A binder for this site on the DUF4738 domain-containing protein from Hymenobacter faces a mixed chemical problem. The surface consists mostly of loops, where aromatic and aliphatic side chains lie among carboxylates and backbone peptide groups. A partner has to cover the nonpolar patches while leaving the polar groups either in water or suitably paired.

Target sequence: MKQAVLFLLVVLGCARCASPDPATSEAPAVPLPPAPSSSSTYWPVDPEIDQRDTLLPGPDRYRVRVVTTCLNDSAVLLSPVEGDTSPERLYAHNYHSKLVITRAGHPWANATLSKTLFRNHPVLQGFVPLPELALSRTAYLRRQRGEFVFYTRLGVPDSDIFVEAEVALNPATGLRVVQVMEQVNEPDEE

Starting minibinder, 64 residues: NSSGLTDDEVVAKLEARIAELPPGEYAGMTPFQKMKFIREVLPELGITSFREAYRFYRKLKALQ

In silico complex, binder last:
Amino acid sequence: MKQAVLFLLVVLGCARCASPDPATSEAPAVPLPPAPSSSSTYWPVDPEIDQRDTLLPGPDRYRVRVVTTCLNDSAVLLSPVEGDTSPERLYAHNYHSKLVITRAGHPWANATLSKTLFRNHPVLQGFVPLPELALSRTAYLRRQRGEFVFYTRLGVPDSDIFVEAEVALNPATGLRVVQVMEQVNEPDEE
Amino acid sequence: NSSGLTDDEVVAKLEARIAELPPGEYAGMTPFQKMKFIREVLPELGITSFREAYRFYRKLKALQ
């Protein structure tokens, strides 16, 4: 089944329906021979902010907040749909996640997680270029050895290709990559 | 000049290399692993871009 292709076709179709192709609006405007008209559409058009908030049990009253928002300047160019000859360039948004931890209501640690943390990771290096990846699905997992561990995903948008990662936030030293895991086969409900 | 091959010829080469694997090994790979395999084969044909590798990944997937 072409689930990823089907979702993307719906997304691309909406972008095509919602964003008129500038090439279809013209004959190029003169006084100069114009560059070939191309348009850029960023998808989703209205990216939502994902907010997650976890209050940990125990006397320290740790609260872990994860706010994931769109980056406007690091979008990923999508591969054309098979058979589509449109000159329109479609981009998927990339994201970053702000990680904020309070202890008993007081600031404890914070960081911004972006895909650039993974720039030289061996699982990705020489194999999936960082510009082809978008960060998504960042969530708190667990506390471990005085650090807070988060899950995130780096995926090729509009595809079933991704890796999963765990990162640790240490209040003294900041973010580090704990591991990058190649995707595992999932049962066929996706 | 690396693109003297048709898409069907590239797919045939990939299928031949898949056939060299133990039965079921390619089918049991994750999409990430399949891309890695394809990206290791395609340079033999002069194809080095990630986007071309992804395009052939989709073509092979459609043949399943």
């Amino acid at each position: 089944m072409k689930q990823a292709v089907l979702f993307l076709l719906v997304v691309l179709g909406c972008a095509r329906c919602a964003s008129p192709d500038p090439a279809t609006s013209e004959a190029p405007a003169v006084p100069l021979p114009p560059a070939p008209s191309s348009s850029s559409t960023y998808w989703p058009v209205d990216p939502e902010i994902d907010q997650r908030d976890t209050l940990l049990p125990g006397p320290d009253r740790y609260r872990v907040r994860v706010v994931t928002t769109c980056l406007n300047d690091s979008a990923v160019l999508l591969s054309p749909v098979e058979g589509d000859t449109s000159p329109e360039r479609l981009y998927a948004h990339n994201y970053h996640s702000k990680l904020v931890i309070t202890r008993a209501g007081h600031p404890w640690a914070n960081a911004t997680l972006s895909k650039t943390l993974f720039r030289n990771h061996p699982v990705l290096q020489g194999f999936v270029p960082l510009p082809e990846l978008a960060l998504s699905r960042t969530a708190y997992l667990r506390r471990q050895r005085g650090e807070f561990v988060f899950y995130t995903r780096l995926g090729v948008p509009d595809s079933d290709i991704f890796v999963e990662a765990e990162v640790a936030l240490n209040p003294a030293t900041g973010l580090r990559v704990v591991q990058v895991m190649e995707q595992v086969n999932e049962p066929d409900e996706e | 000049n690396s693109s003297g091959l048709t898409d069907d010829e590239v797919v045939a080469k990939l299928e031949a290399r898949i056939a060299e694997l133990p039965p079921g090994e390619y089918a049991g790979m994750t999409p990430f692993q399949k891309m890695k395999f394809i990206r290791e084969v395609l340079p033999e044909l002069g194809i080095t871009s990630f986007r071309e590798a992804y395009r052939f990944y989709r073509k092979l997937k459609a043949l399943q």

The binder presents mainly its second and third helices. Helix 2 faces the target's Val123, Phe127, Ile161 and Val163, while helix 3 reaches from the target's Leu77 and Glu132 to its Asp160. All structures and binding effects described here are computed, not measured in a laboratory. Each round edits the template, meaning the best design so far, and is judged against it.

## Round 1: Met29Asp

The binder's Met29, in the loop before helix 2, only grazes the target's Asn185. Binding after Met29Asp is predicted to be much weaker, and the template stands. The variant cannot be placed reliably on the target. So marginal a contact does not explain the loss, though methionine may support the binder's own loop structure.

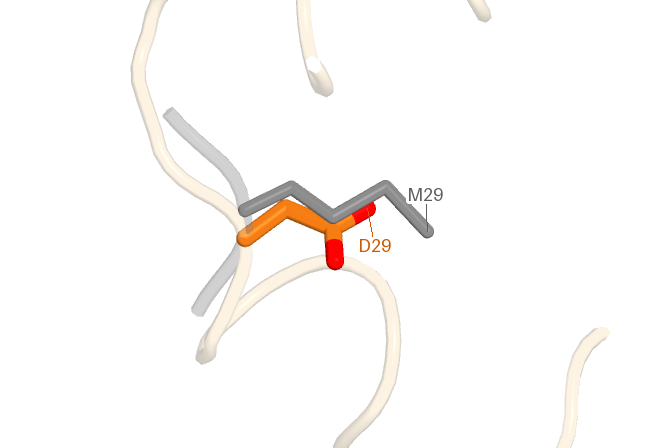
Met29Asp, with the old side chain gray and the new one orange; target residues, blue in other close-ups, are too distant to appear. The close-ups each come from a single predicted structure, whose polar contacts are dashed; the text counts only contacts that most of the models share.

## Round 2: Arg39Phe

Arg39, on binder helix 2, lies against the target's Phe127 and hydrogen-bonds to its backbone. Following Arg39Phe, predicted affinity increases, and the edit enters the template. Phe39 gives up the hydrogen bond but stays against Phe127, which the binder's Phe50 now also reaches, while binder Tyr54 meets target Val156. A cluster of aromatic rings probably repays the lost polar bond.

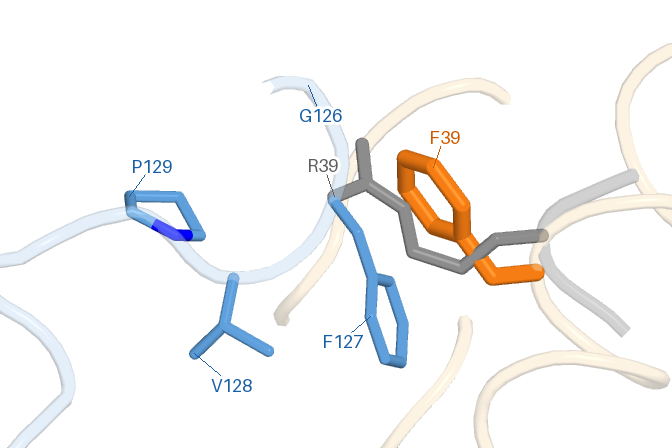
Arg39Phe beside target Gly126, Phe127, Val128 and Pro129.

## Round 3: Phe32Lys

The binder's Phe32, also on helix 2, nestles among target Val123, Phe127, Val163 and Glu182. Adding Phe32Lys is expected to make binding far weaker, so the edit is dropped. No dependable bound arrangement emerges. Although lysine could in principle pair with Glu182, it likely pays heavily for bringing a charge into mostly nonpolar surroundings.

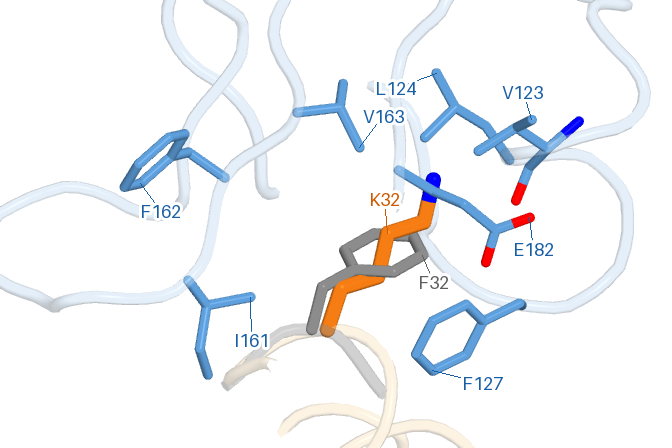
Phe32Lys laid onto the template's pose, among target Val123, Phe127, Val163 and Glu182.

## Round 4: Tyr57Lys

Tyr57, on binder helix 3, hydrogen-bonds to target Asp160 and rests on Ile161. Modelled binding after Tyr57Lys is much weaker, and tyrosine stays. The geometry of the new complex is uncertain. A flexible cation seems a poor substitute for a rigid ring that both covers a nonpolar neighbor and positions a hydroxyl.

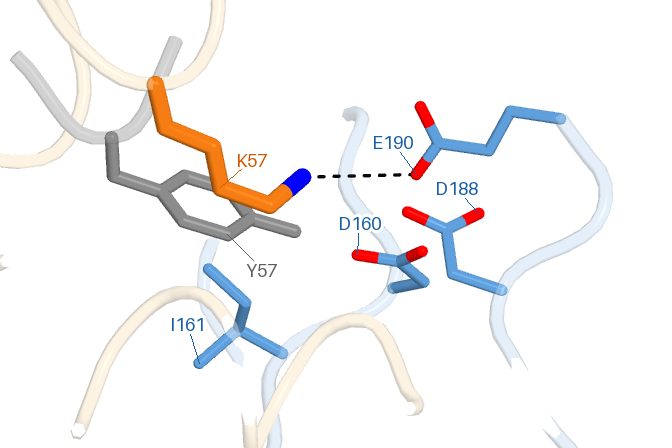
Tyr57Lys near target Asp160 and Ile161.

## Round 5: Arg51Gln

Arg51, on binder helix 3, forms a salt bridge with target Glu132, leans on Leu77, and hydrogen-bonds to Ser79 and the Leu77 backbone. With the template as reference, computed affinity decreases following Arg51Gln, which is not kept. Gln51 hydrogen-bonds to Ser79 and Glu132 but no longer reaches Leu77. The shorter, neutral amide probably cannot replace the charge pairing and backbone bond.

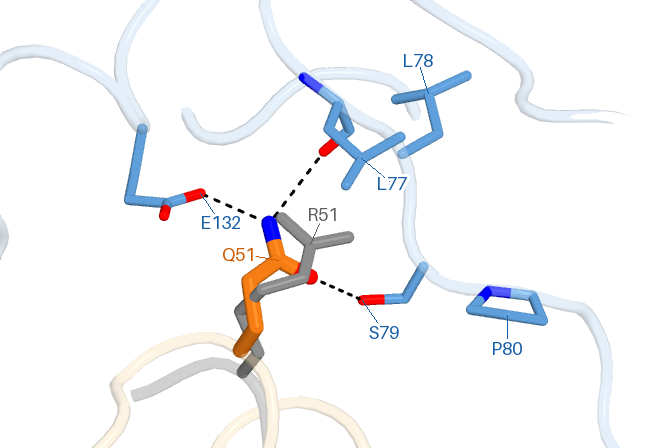
Arg51Gln with target Leu77, Ser79 and Glu132.

## Round 6: Phe32Glu

This edit puts an acid in place of the binder ring that sits among target Val123, Phe127, Val163 and Glu182. Phe32Glu is expected to weaken binding greatly, and the template is unchanged. As with lysine, no convincing complex forms in the prediction. That both charges fare badly points to lost nonpolar burial, perhaps compounded here by repulsion from Glu182.

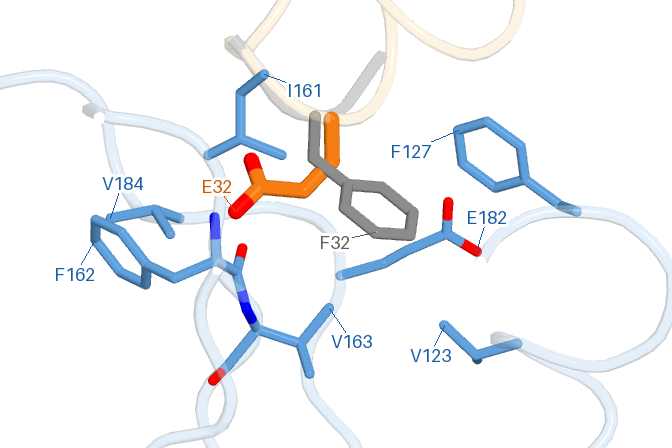
Phe32Glu superimposed on the template's pose, with target Val123, Phe127, Val163 and Glu182.

## Round 7: Tyr57Arg

Arginine replaces the binder tyrosine that spans target Asp160 and Ile161. Binding after Tyr57Arg is computed to be much weaker, so it is set aside. Arg57 makes a salt bridge with Asp160 but leaves Ile161. Elsewhere, binder Pro31, Arg51 and Tyr54 lose their respective contacts with target Ile161, Ser79 and Val156. An exposed ion pair apparently does not compensate for this wider loosening.

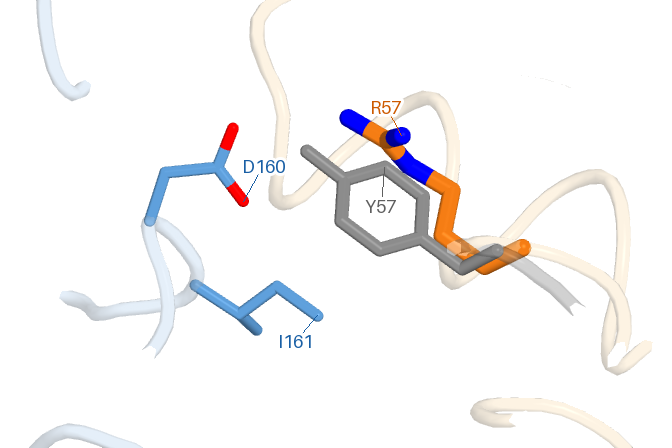
Tyr57Arg facing target Asp160 and Ile161.

## Round 8: Arg51His

The binder's Arg51 ties together target Leu77, Ser79 and Glu132. Predicted affinity decreases sharply following Arg51His, and arginine remains. His51 still contacts these residues, but without the salt bridge or the bond to the Leu77 backbone. Binder Phe50 and Tyr54 also part from target Phe127 and Val156, respectively, although an unfavorable approach of binder Asp7 to target Glu82 disappears. Like glutamine, largely neutral histidine likely lacks the necessary charge and reach.

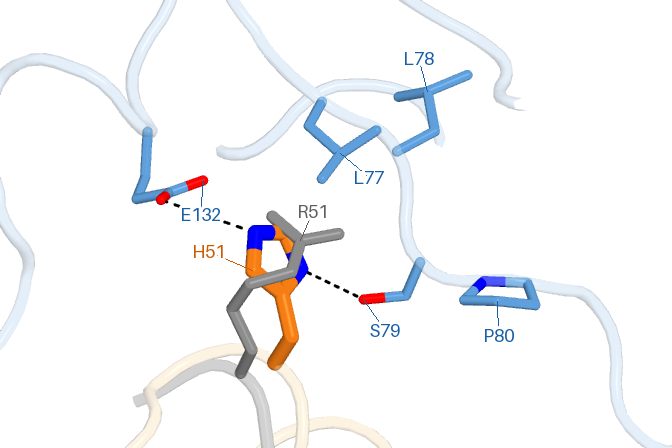
Arg51His beside target Leu77, Ser79 and Glu132.

## Round 9: Gln33Met

Gln33, on binder helix 2, has no persistent contact with the target. Adding Gln33Met is predicted to leave binding about the same, and the template keeps glutamine. Met33 merely brushes target Glu182 and Gln183, while binder Tyr54 slips off target Val156. Methionine presumably finds little to bury against these polar neighbors.

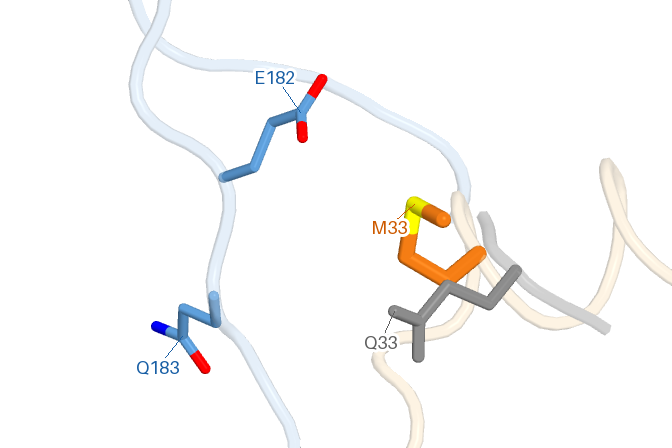
Gln33Met near target Glu182 and Gln183.

## Round 10: Tyr57Gln

A neutral amide now replaces binder Tyr57, the partner of target Asp160 and Ile161. Predicted binding after Tyr57Gln is far weaker, and the edit is discarded. The variant has no trustworthy placement. Lysine, arginine and glutamine can all donate hydrogen bonds, so their common shortcoming is probably the missing ring.

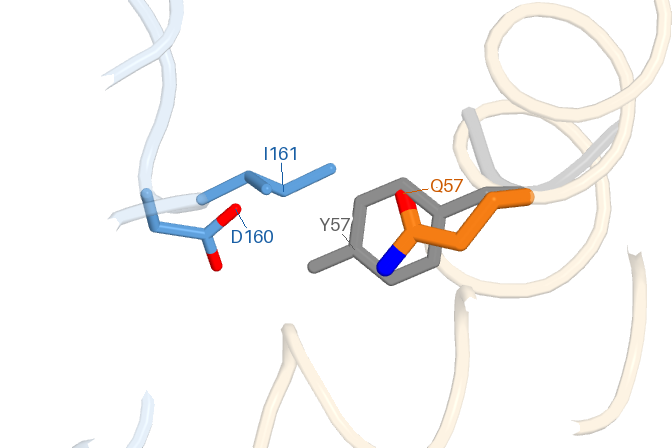
Tyr57Gln with target Asp160 and Ile161.

## Round 11: Tyr54Leu

Tyr54, on binder helix 3, lies across target Ser79, Val156, Ser159 and Ile161. Following Tyr54Leu, modelled affinity increases, and this variant becomes the template. Leu54 retains only Val156, and binder Arg51 stops leaning on target Leu77, but binder Arg58 gains a hydrogen bond to the backbone of target Asp158. The smaller side chain may let the helix settle better against that loop: touching more residues need not mean fitting better.

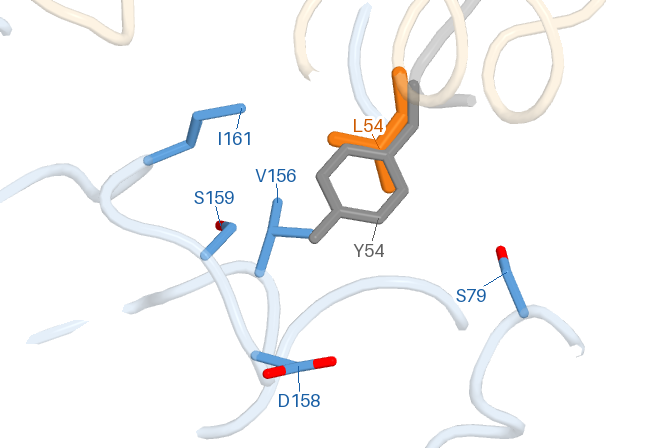
Tyr54Leu among target Ser79, Val156, Asp158, Ser159 and Ile161.

## Round 12: Pro31Asn + Phe32Ile

Early in binder helix 2, Pro31 rests on target Asp160 and Ile161, and Phe32 on Val123, Phe127, Val163 and Glu182. Adding Pro31Asn + Phe32Ile is expected to make binding weaker, and neither edit is retained.

Asn31 hydrogen-bonds to target Asp160 and Gln183, whereas Ile32 loses Val163. Binder Thr30 gains a hydrogen bond to target Glu182, binder Arg55 pairs with target Glu82, and Arg51 again leans on Leu77. Poorer filling by isoleucine may outweigh these gains, but the effects of the two edits cannot be separated.

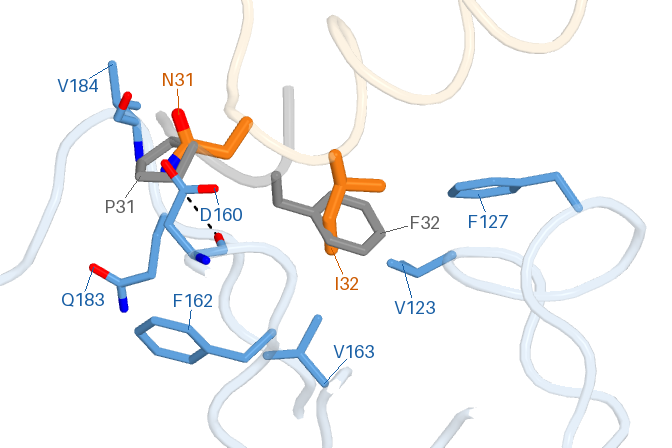
Pro31Asn + Phe32Ile with target Val123, Phe127, Asp160, Val163 and Gln183.

## Round 13: Pro31Gly + Gln33Arg

In the template, Pro31 contacts target Asp160 and Ile161, and Gln33 just skims target Glu182. Binding after Pro31Gly + Gln33Arg is predicted to be stronger, and both edits are carried forward.

Gly31 makes only glancing contact, while Arg33 forms a salt bridge with Glu182 and lies along target Val184. Between them, Phe32 extends its contacts to target Leu124 and Phe162, and binder Arg51 regains its packing against Leu77. The ion pair may help, and removing proline may let Phe32 seat more deeply, but this round isolates neither effect.

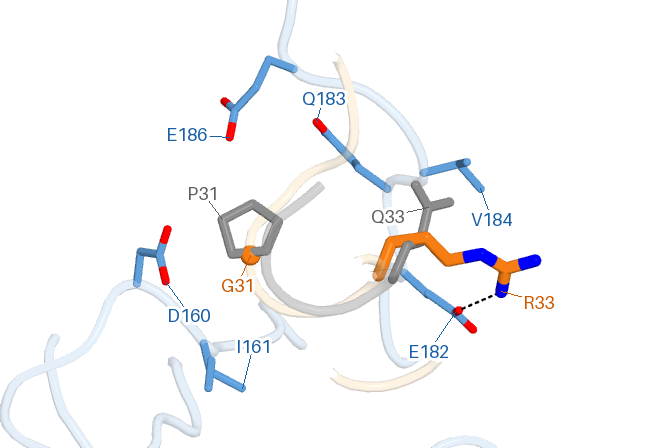
Pro31Gly + Gln33Arg beside target Asp160, Ile161, Glu182 and Val184.

## Round 14: Arg33Glu

This edit reverses the charge of binder Arg33, which engages target Glu182 and Val184. Computed affinity decreases following Arg33Glu, so arginine stays. Glu33 loses the salt bridge and the Val184 contact, hardly reaching target Glu182 and Gln183. Because Gly31 is unchanged, the comparison suggests that this position prefers a cation to an anion.

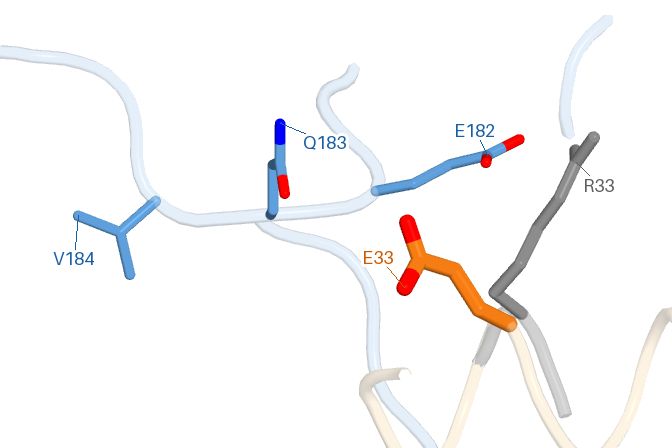
Arg33Glu near target Glu182, Gln183 and Val184.

## Round 15: Phe32Thr

Binder Phe32 is now surrounded by target Val123, Leu124, Phe127, Phe162, Val163 and Glu182. Adding Phe32Thr is predicted to weaken binding, and the template holds. Thr32 keeps Phe127 and Glu182 and hydrogen-bonds to the Phe162 backbone, but abandons the aliphatic residues. Binder Thr30 gains target Val184, while binder Phe50 loses Phe127. Threonine is probably too small to fill the pocket.

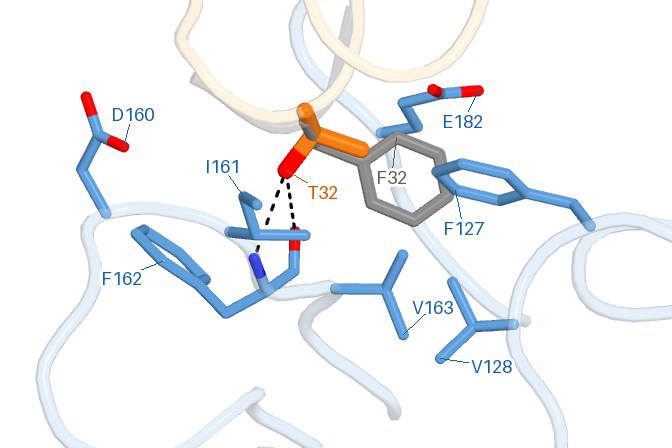
Phe32Thr with target Phe127, Phe162, Val163 and Glu182.

## The resulting design and what the site favors

The best design is the template from round 13, which carries Pro31Gly + Gln33Arg + Arg39Phe + Tyr54Leu. It is predicted to bind far more strongly than the starting design, and its interface is modelled with confidence.

Final sequence: NSSGLTDDEVVAKLEARIAELPPGEYAGMTGFRKMKFIFEVLPELGITSFREALRFYRKLKALQ

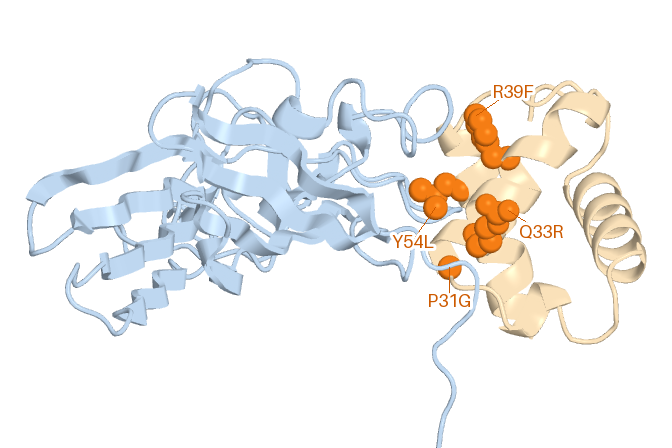
The whole final complex, with the target pale blue, the binder pale orange and the side chains that differ from the start as orange spheres.

The predictions favor a nonpolar center on the binder: a large aromatic ring at position 32 for the pocket around target Val123 and Val163, phenylalanine at 39 joining Phe50 against target Phe127, and compact leucine at 54 against target Val156. At 57 they favor tyrosine, which serves both target Asp160 and Ile161.

Around this center they favor long cations, with Arg51 meeting target Glu132 and the Leu77 backbone, and Arg33, introduced together with Gly31, meeting target Glu182. Binder Lys36, Lys59 and Lys61 also pair with target Glu182, Glu82 and Asp160, respectively, although no edit tests them.

The predictions disfavor charged or small residues at 32, flexible polar replacements at 57, shorter neutral ones at 51, and acids at 29 or 33. At binder positions 32 and 57 especially, a new hydrogen bond or salt bridge appears to be a poor trade for a well-seated ring.